# Fitting a helical minibinder to a Bacteroidaceae antitoxin

A surface that mixes hydrocarbon with charge poses a double problem. Covering its nonpolar side chains is generally favorable, but covering the charged groups beside them strips away water, at a cost that hydrogen bonds or salt bridges must repay. The target here, an antitoxin from Bacteroidaceae, presented such a surface: a largely helical site where isoleucine, leucine, valine and methionine lay among acidic side chains and a lysine.

Target sequence: MRSISNEQIVDMLRFVERQTVFVLETTADVKTYHDFLTNMSGMVLFNSTCMCLQTIGETIRQVDDLTAGNLFARYPSTPWKQIIGMRNIISHEYLSVDTELVFDITREELAPLLADLRRVLADIDNAT

Starting binder, a 69-residue minibinder: SELRRQILEAIADVAAEKRAGRISPWSLFYLSHLIAQFASEADPGSPEDVADIRRFRAILDYFIREFRQ

A model of the two together, with the target as the first chain:
Amino acid sequence: MRSISNEQIVDMLRFVERQTVFVLETTADVKTYHDFLTNMSGMVLFNSTCMCLQTIGETIRQVDDLTAGNLFARYPSTPWKQIIGMRNIISHEYLSVDTELVFDITREELAPLLADLRRVLADIDNAT
Amino acid sequence: SELRRQILEAIADVAAEKRAGRISPWSLFYLSHLIAQFASEADPGSPEDVADIRRFRAILDYFIREFRQ
Repeated sequence: MRSISNEQIVDMLRFVERQTVFVLETTADVKTYHDFLTNMSGMVLFNSTCMCLQTIGETIRQVDDLTAGNLFARYPSTPWKQIIGMRNIISHEYLSVDTELVFDITREELAPLLADLRRVLADIDNAT
Repeated sequence: SELRRQILEAIADVAAEKRAGRISPWSLFYLSHLIAQFASEADPGSPEDVADIRRFRAILDYFIREFRQ
């Protein structure tokens, strides 16, 4: 396994942090999952949210690969495997249940993820 | 198939979360996506593929009901 710099890992994690903040901020006014379904602006927001979640998952996968699993293994309470699975969102056919689950992720899971990302970043900074 | 194996593993993971007291929406969405991918890649002439799609969707529906309780 080739070594990489902590700078590259930090840059990738900062990118994930920004994507997570972007989704939290752009979905802040979504009150129920129906808001994703009722008009064109809601449907565009839903697609944007799914694309951001896909990007988050792929970037976390890349960090996990580059660190040989050793970084995220230190933070076992975060569901990294499931978050990485979001990178596989390539279907254009979203069911209503998918909309509900994405809404639940934006409401219940992204703030904890953001806090976890910030803790990982702070720990890397302190070890240097 | 590799995708079948991934779906069965994801089902096992959700079942374990349910036993631990709470199903994660990350896990449900991941499972939903894998099933959709399996369905898109399935051979419509394969009775096994058709049966598996139906079974996987039924399992997902069960877990979503459990999550909503």

All structures and outcomes below were predicted by computer, and none was measured.

In the starting model, the binder's second helix lay against the nonpolar residues of the site. Its first helix formed salt bridges with target Lys81, and its third reached target Val97, Glu100 and Asp104. Each candidate added one mutation to the current lead, meaning the best design up to that point, and was compared with it.

## 1. W26L

Binder Trp26, in helix 2, touched target Leu53, Pro79, Ile83, Met86, Ile105, Leu110 and Leu113, and both contacted and hydrogen-bonded to Glu109. Replacing it with leucine was predicted to strengthen binding, and this candidate became the current lead.

Leu26 covered a smaller patch, made of target Gln82, Met86, Ile105 and Glu109. Binder Phe29 lost some contacts, but binder Arg22 gained a salt bridge to target Glu108, and binder Ser24 a hydrogen bond to Glu109. Removing the bulky indole may have let this end of the helix settle more favorably.

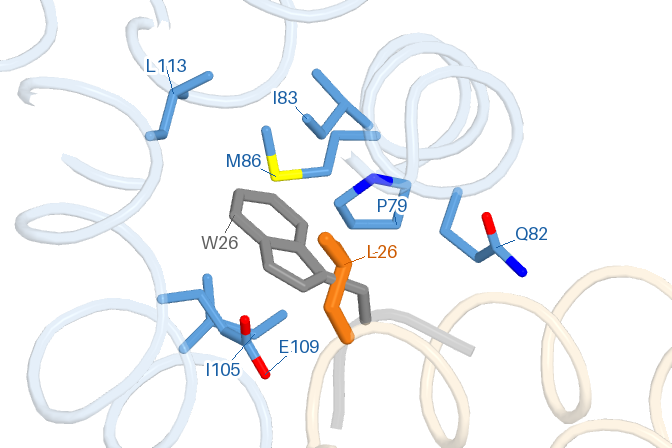
W26L beside target Gln82, Met86, Ile105 and Glu109, with the old side chain in gray, the new one in orange and target residues in blue. Each close-up shows one of several predicted models, with close polar atoms joined by dashes; the text follows the consensus of the predictions, so the two can differ.

## 2. F29E

One turn along helix 2, binder Phe29 rested on target Ile89 and Ile105. Glutamate in its place was predicted to destabilize the complex severely, so phenylalanine stayed.

The model could not place this binder reliably, leaving no new contacts to interpret. A likely explanation is that a carboxylate between isoleucines would lose water without finding a polar partner.

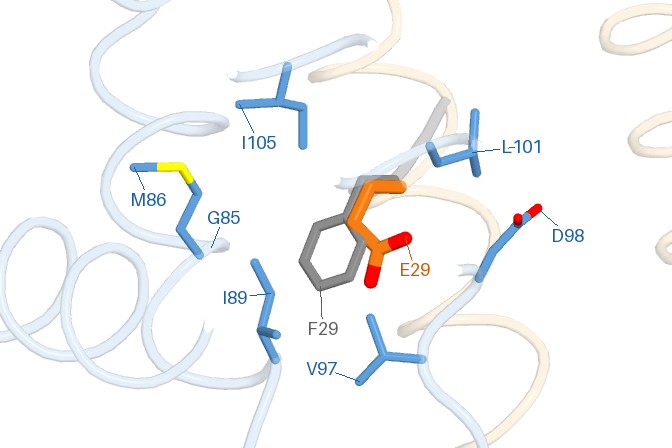
F29E with target Met86, Ile89, Leu101 and Ile105.

## 3. F67Y

Binder Phe67, in helix 3, lay against target Asp104 and Glu108. The mutation to tyrosine, which added a hydroxyl to the ring, was predicted to stabilize the complex and was carried forward.

Tyr67 leaned on target Leu101 and hydrogen-bonded to Asp104, while binder Arg68 gave up its salt bridge to that aspartate. Tyrosine probably suited this border between nonpolar and acidic surface because it offered a partner to each.

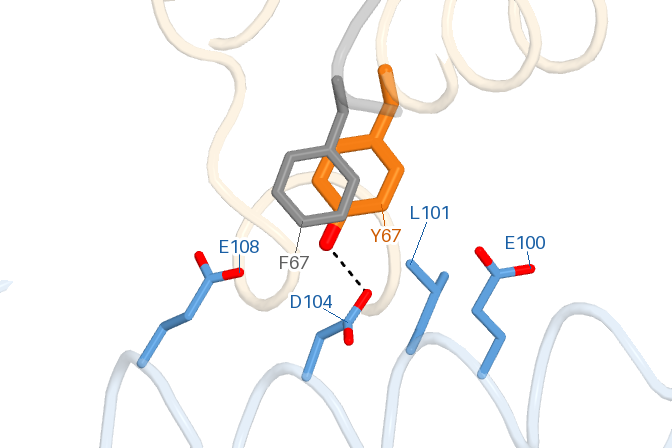
F67Y with target Glu100, Leu101, Asp104 and Glu108.

## 4. I64L

Also in helix 3, binder Ile64 touched target Val97. Exchanging it for its isomer leucine left predicted binding about the same, and the current lead was retained.

Leu64 met the same valine, which suggested that this contact was insensitive to where the side chain branched.

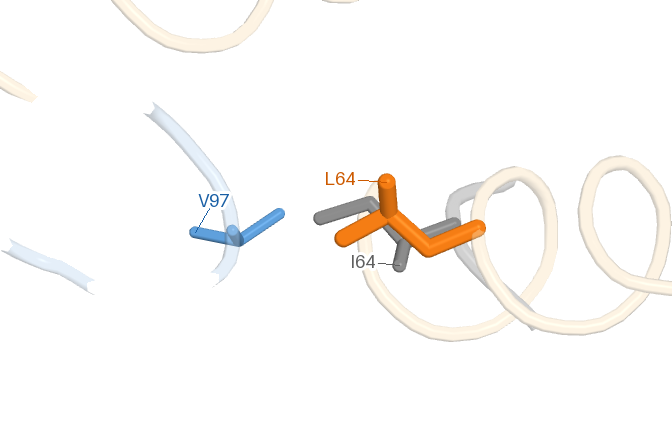
I64L next to target Val97.

## 5. L26E

In the current lead, binder Leu26 sat among target Gln82, Ile83, Met86, Ile105 and Glu109. A candidate with glutamate here was predicted to weaken binding greatly and was set aside.

No dependable arrangement of the complex emerged. Unlike tryptophan or leucine, glutamate would presumably have pushed a charge into a largely nonpolar pocket, close to the like charge of target Glu109.

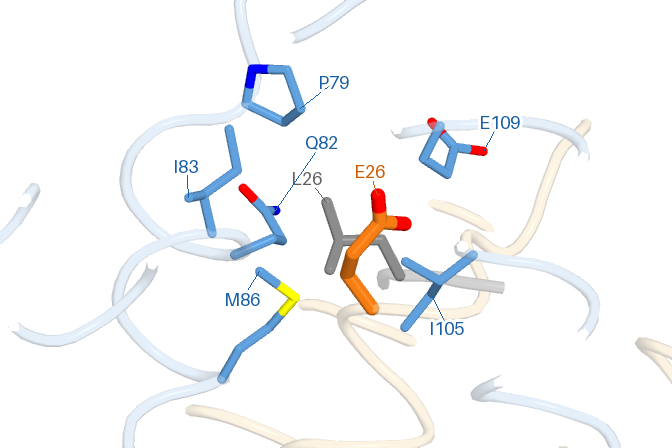
L26E among target Gln82, Ile83, Met86, Ile105 and Glu109.

## 6. L28V

Binder Leu28, in helix 2, contacted target Leu101. When it was shortened to valine, the complex was predicted to be destabilized, and leucine was kept.

Val28 still reached Leu101, so the contacts did not explain the difference. Valine's shorter reach or its lower preference for helices could have contributed.

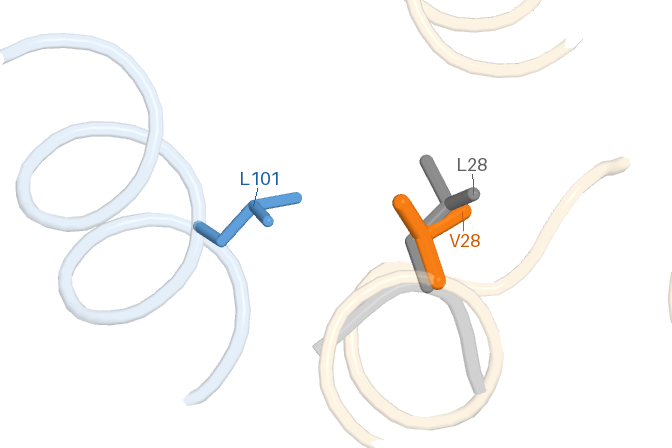
L28V next to target Leu101.

## 7. H33L

Farther along helix 2, binder His33 lay against target Asn88 and hydrogen-bonded to it. With leucine at this position, binding was predicted to strengthen, and the mutation joined the current lead.

Leu33 contacted target Ile89 instead. Elsewhere, the backbone of binder Leu26 gained a hydrogen bond to target Glu109, and binder Phe29 reached target Leu101. Extending the nonpolar face of the helix may have been worth more than a hydrogen bond for which water could compete.

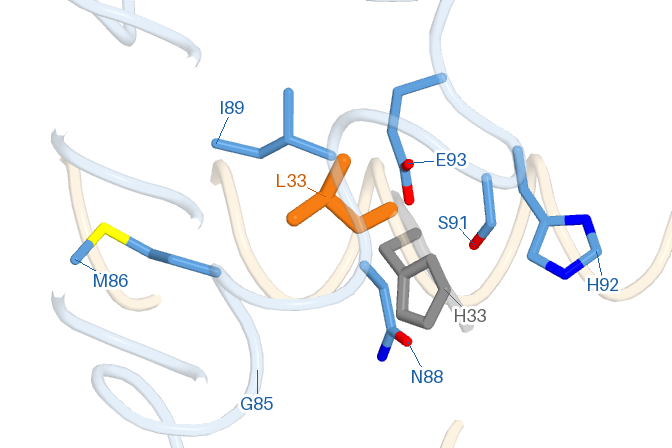
H33L with target Gly85, Asn88, Ile89 and His92.

## 8. L28Y

This candidate put tyrosine in place of binder Leu28, whose partner was target Leu101. The prediction was a large weakening of binding, so Leu28 remained.

Tyr28 also touched Leu101, but binder Leu26 lost contact with target Ile105. The larger ring may have nudged helix 2 out of position. Taken with the valine result, this suggested a position sensitive to both size and shape.

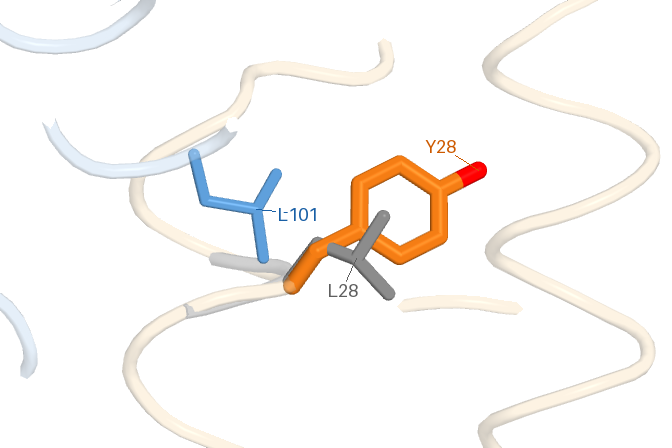
L28Y next to target Leu101.

## 9. E41W

Binder Glu41, in helix 2, had no persistent contact with the target. Tryptophan there was predicted to destabilize the complex and was not adopted.

Trp41 found no lasting partner either, so the contacts offered no explanation. An indirect effect of the large nonpolar ring on the binder itself was one possibility.

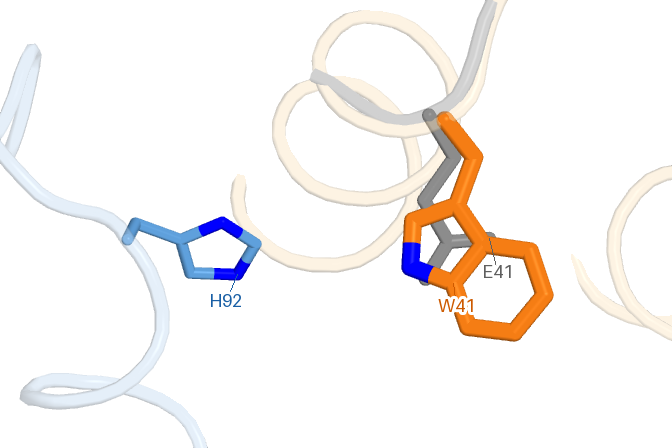
E41W shown with target His92.

## 10. P25Y

Near the start of helix 2, binder Pro25 fitted against target Asp104, Glu108 and Glu109. Mutation to tyrosine was predicted to weaken binding sharply, and the current lead kept its proline.

Tyr25 retained those partners, added target Leu101 and formed a backbone hydrogen bond to Glu109. Its neighbor Leu26, however, lost its own backbone bond to Glu109 and its contacts with target Pro79 and Gln82. The ring seemed to win its contacts by unseating the residue next to it.

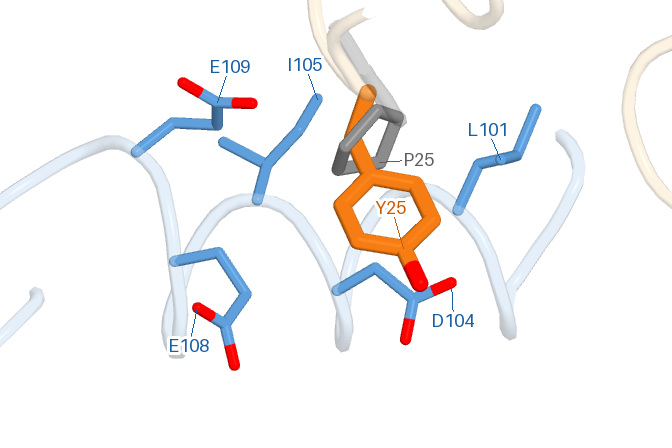
P25Y with target Leu101, Asp104, Glu108 and Glu109.

## 11. R22K

From a binder loop, Arg22 formed a salt bridge with target Glu108. Lysine made essentially no difference to the predicted stability of the complex, and arginine stayed.

Lys22 formed the same bridge. Positive charge therefore appeared to matter more than the group that carried it, although no neutral residue was tried.

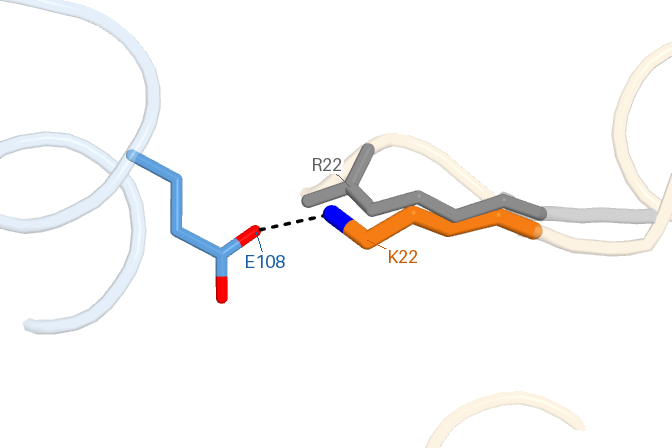
R22K next to target Glu108.

## 12. Y67W

Binder Tyr67 touched target Leu101 and hydrogen-bonded to Asp104. Enlarging it to tryptophan was predicted to destabilize the complex substantially, so the candidate was dropped.

Trp67 lay against target Glu100, Leu101 and Asp104, but without the hydrogen bond. Binder Pro25 also lost target Glu108, and the backbone bond from binder Leu26 to target Glu109 disappeared. Of the aromatic residues tried here, tyrosine apparently best combined a tolerable size with a well-placed donor.

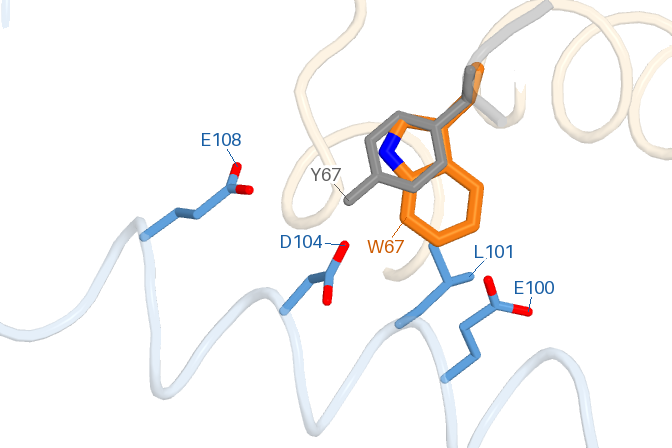
Y67W with target Glu100, Leu101, Asp104 and Glu108.

## 13. E9W

In helix 1, binder Glu9 paired with target Lys81 through a salt bridge. Binding was predicted to weaken when tryptophan replaced it, and glutamate was retained.

Trp9 made no sustained contact with the target. Loss of the charge pair was the simplest explanation, since the indole supplied nothing in return.

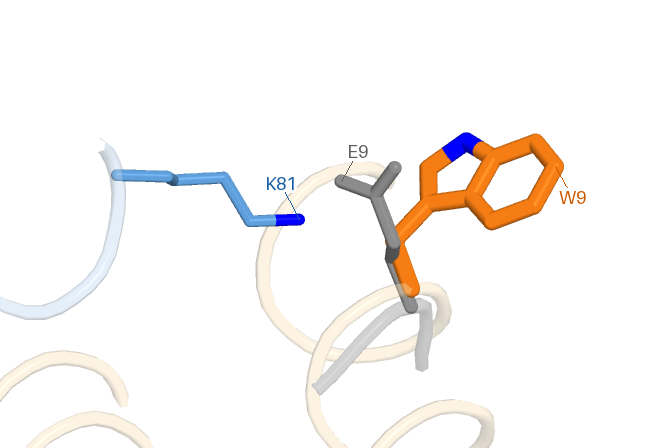
E9W shown with target Lys81.

## 14. F29G

Binder Phe29 now nestled among target Ile89, Leu101, Val102 and Ile105. Glycine, which removed the side chain altogether, was predicted to weaken binding drastically and was not carried forward.

Gly29 only grazed Leu101, though binder Leu33 gained a contact with target Asn88. The mutation probably left a gap in the nonpolar center of the interface, and glycine's flexibility may also have loosened the helix.

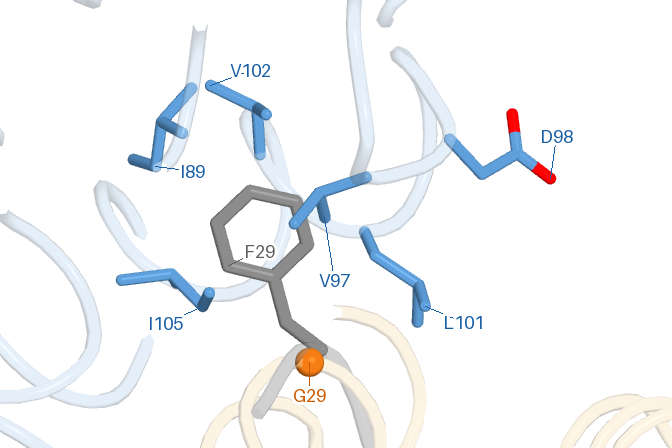
F29G among target Ile89, Leu101, Val102 and Ile105.

## 15. E41Q

Binder Glu41, which lacked a regular partner on the target, was changed to its neutral amide, glutamine. Predicted binding was about unchanged, and the current lead stood.

Gln41 likewise made no stable contact. The charge thus seemed dispensable, and the earlier tryptophan result more likely reflected bulk or hydrophobicity.

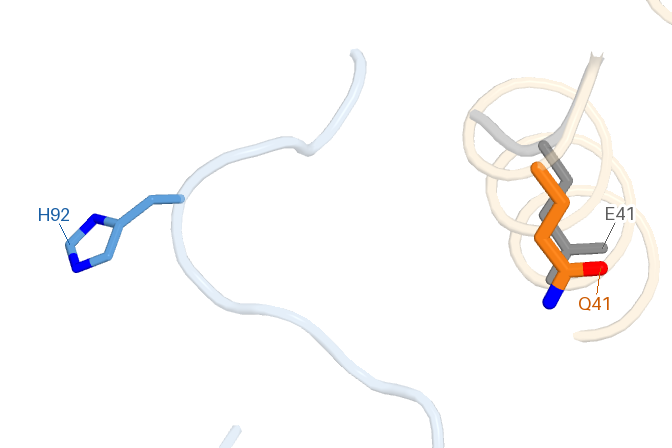
E41Q shown with target His92.

## 16. F29L

Leucine replaced binder Phe29, whose ring contacted target Ile89, Leu101, Val102 and Ile105. The complex was predicted to be about as stable as before, and phenylalanine was kept.

Leu29 held on to Ile89, Leu101 and Ile105. The contact of binder Pro25 with target Glu108 and the backbone bond of binder Leu26 to target Glu109 were lost without evident cost, a caution against explaining other outcomes by those contacts alone. Set beside glutamate and glycine, leucine suggested that position 29 needed nonpolar bulk but not necessarily a ring.

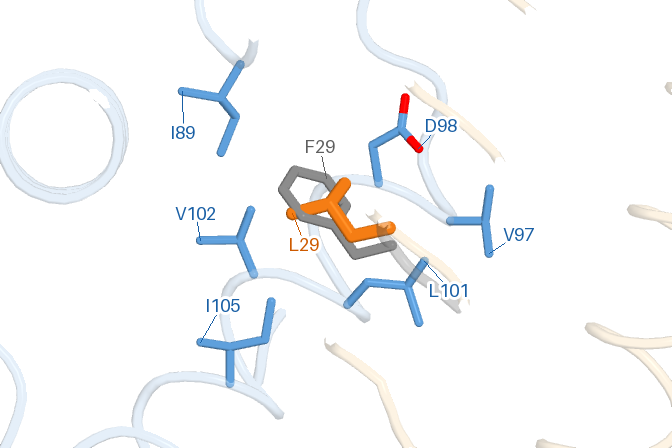
F29L among target Ile89, Leu101, Val102 and Ile105.

## The best design of the series

The top-ranked design carried W26L, F67Y and H33L, which together were predicted to strengthen binding greatly relative to the start.

Its sequence: SELRRQILEAIADVAAEKRAGRISPLSLFYLSLLIAQFASEADPGSPEDVADIRRFRAILDYFIREYRQ

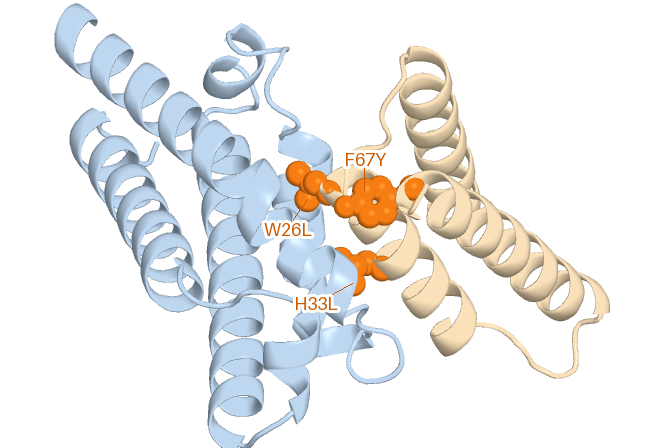
The whole final complex, with the target in pale blue, the binder in pale orange and the side chains changed by W26L, H33L and F67Y as orange spheres.

## What this target wants from a binder

The predictions favored a nonpolar face on binder helix 2, laid over target Met86, Ile89, Leu101, Val102 and Ile105. Among the residues tried, that meant proline at binder position 25, leucine at 26, 28 and 33, and phenylalanine or leucine at 29.

Around this core, they favored polar groups matched to the target's charges. Binder Tyr67 offered a hydrogen bond to target Asp104, and an acid at binder position 9 paired with target Lys81. Either arginine or lysine at binder position 22 served target Glu108. The modelled salt bridges from binder Asp13 to target Lys81 and from binder Arg68 to target Glu100 fitted this pattern but were not tested by mutation.

The changes to avoid, on these predictions, were a negative charge at binder position 26 or 29, glycine at 29, valine at 28, and large aromatics in the form of tyrosine at 25 or 28 and tryptophan at 9, 26, 41 or 67. Touching more of the target did not reliably improve predicted binding, and a side chain seemed to do best when it filled its own space while leaving its neighbors well seated.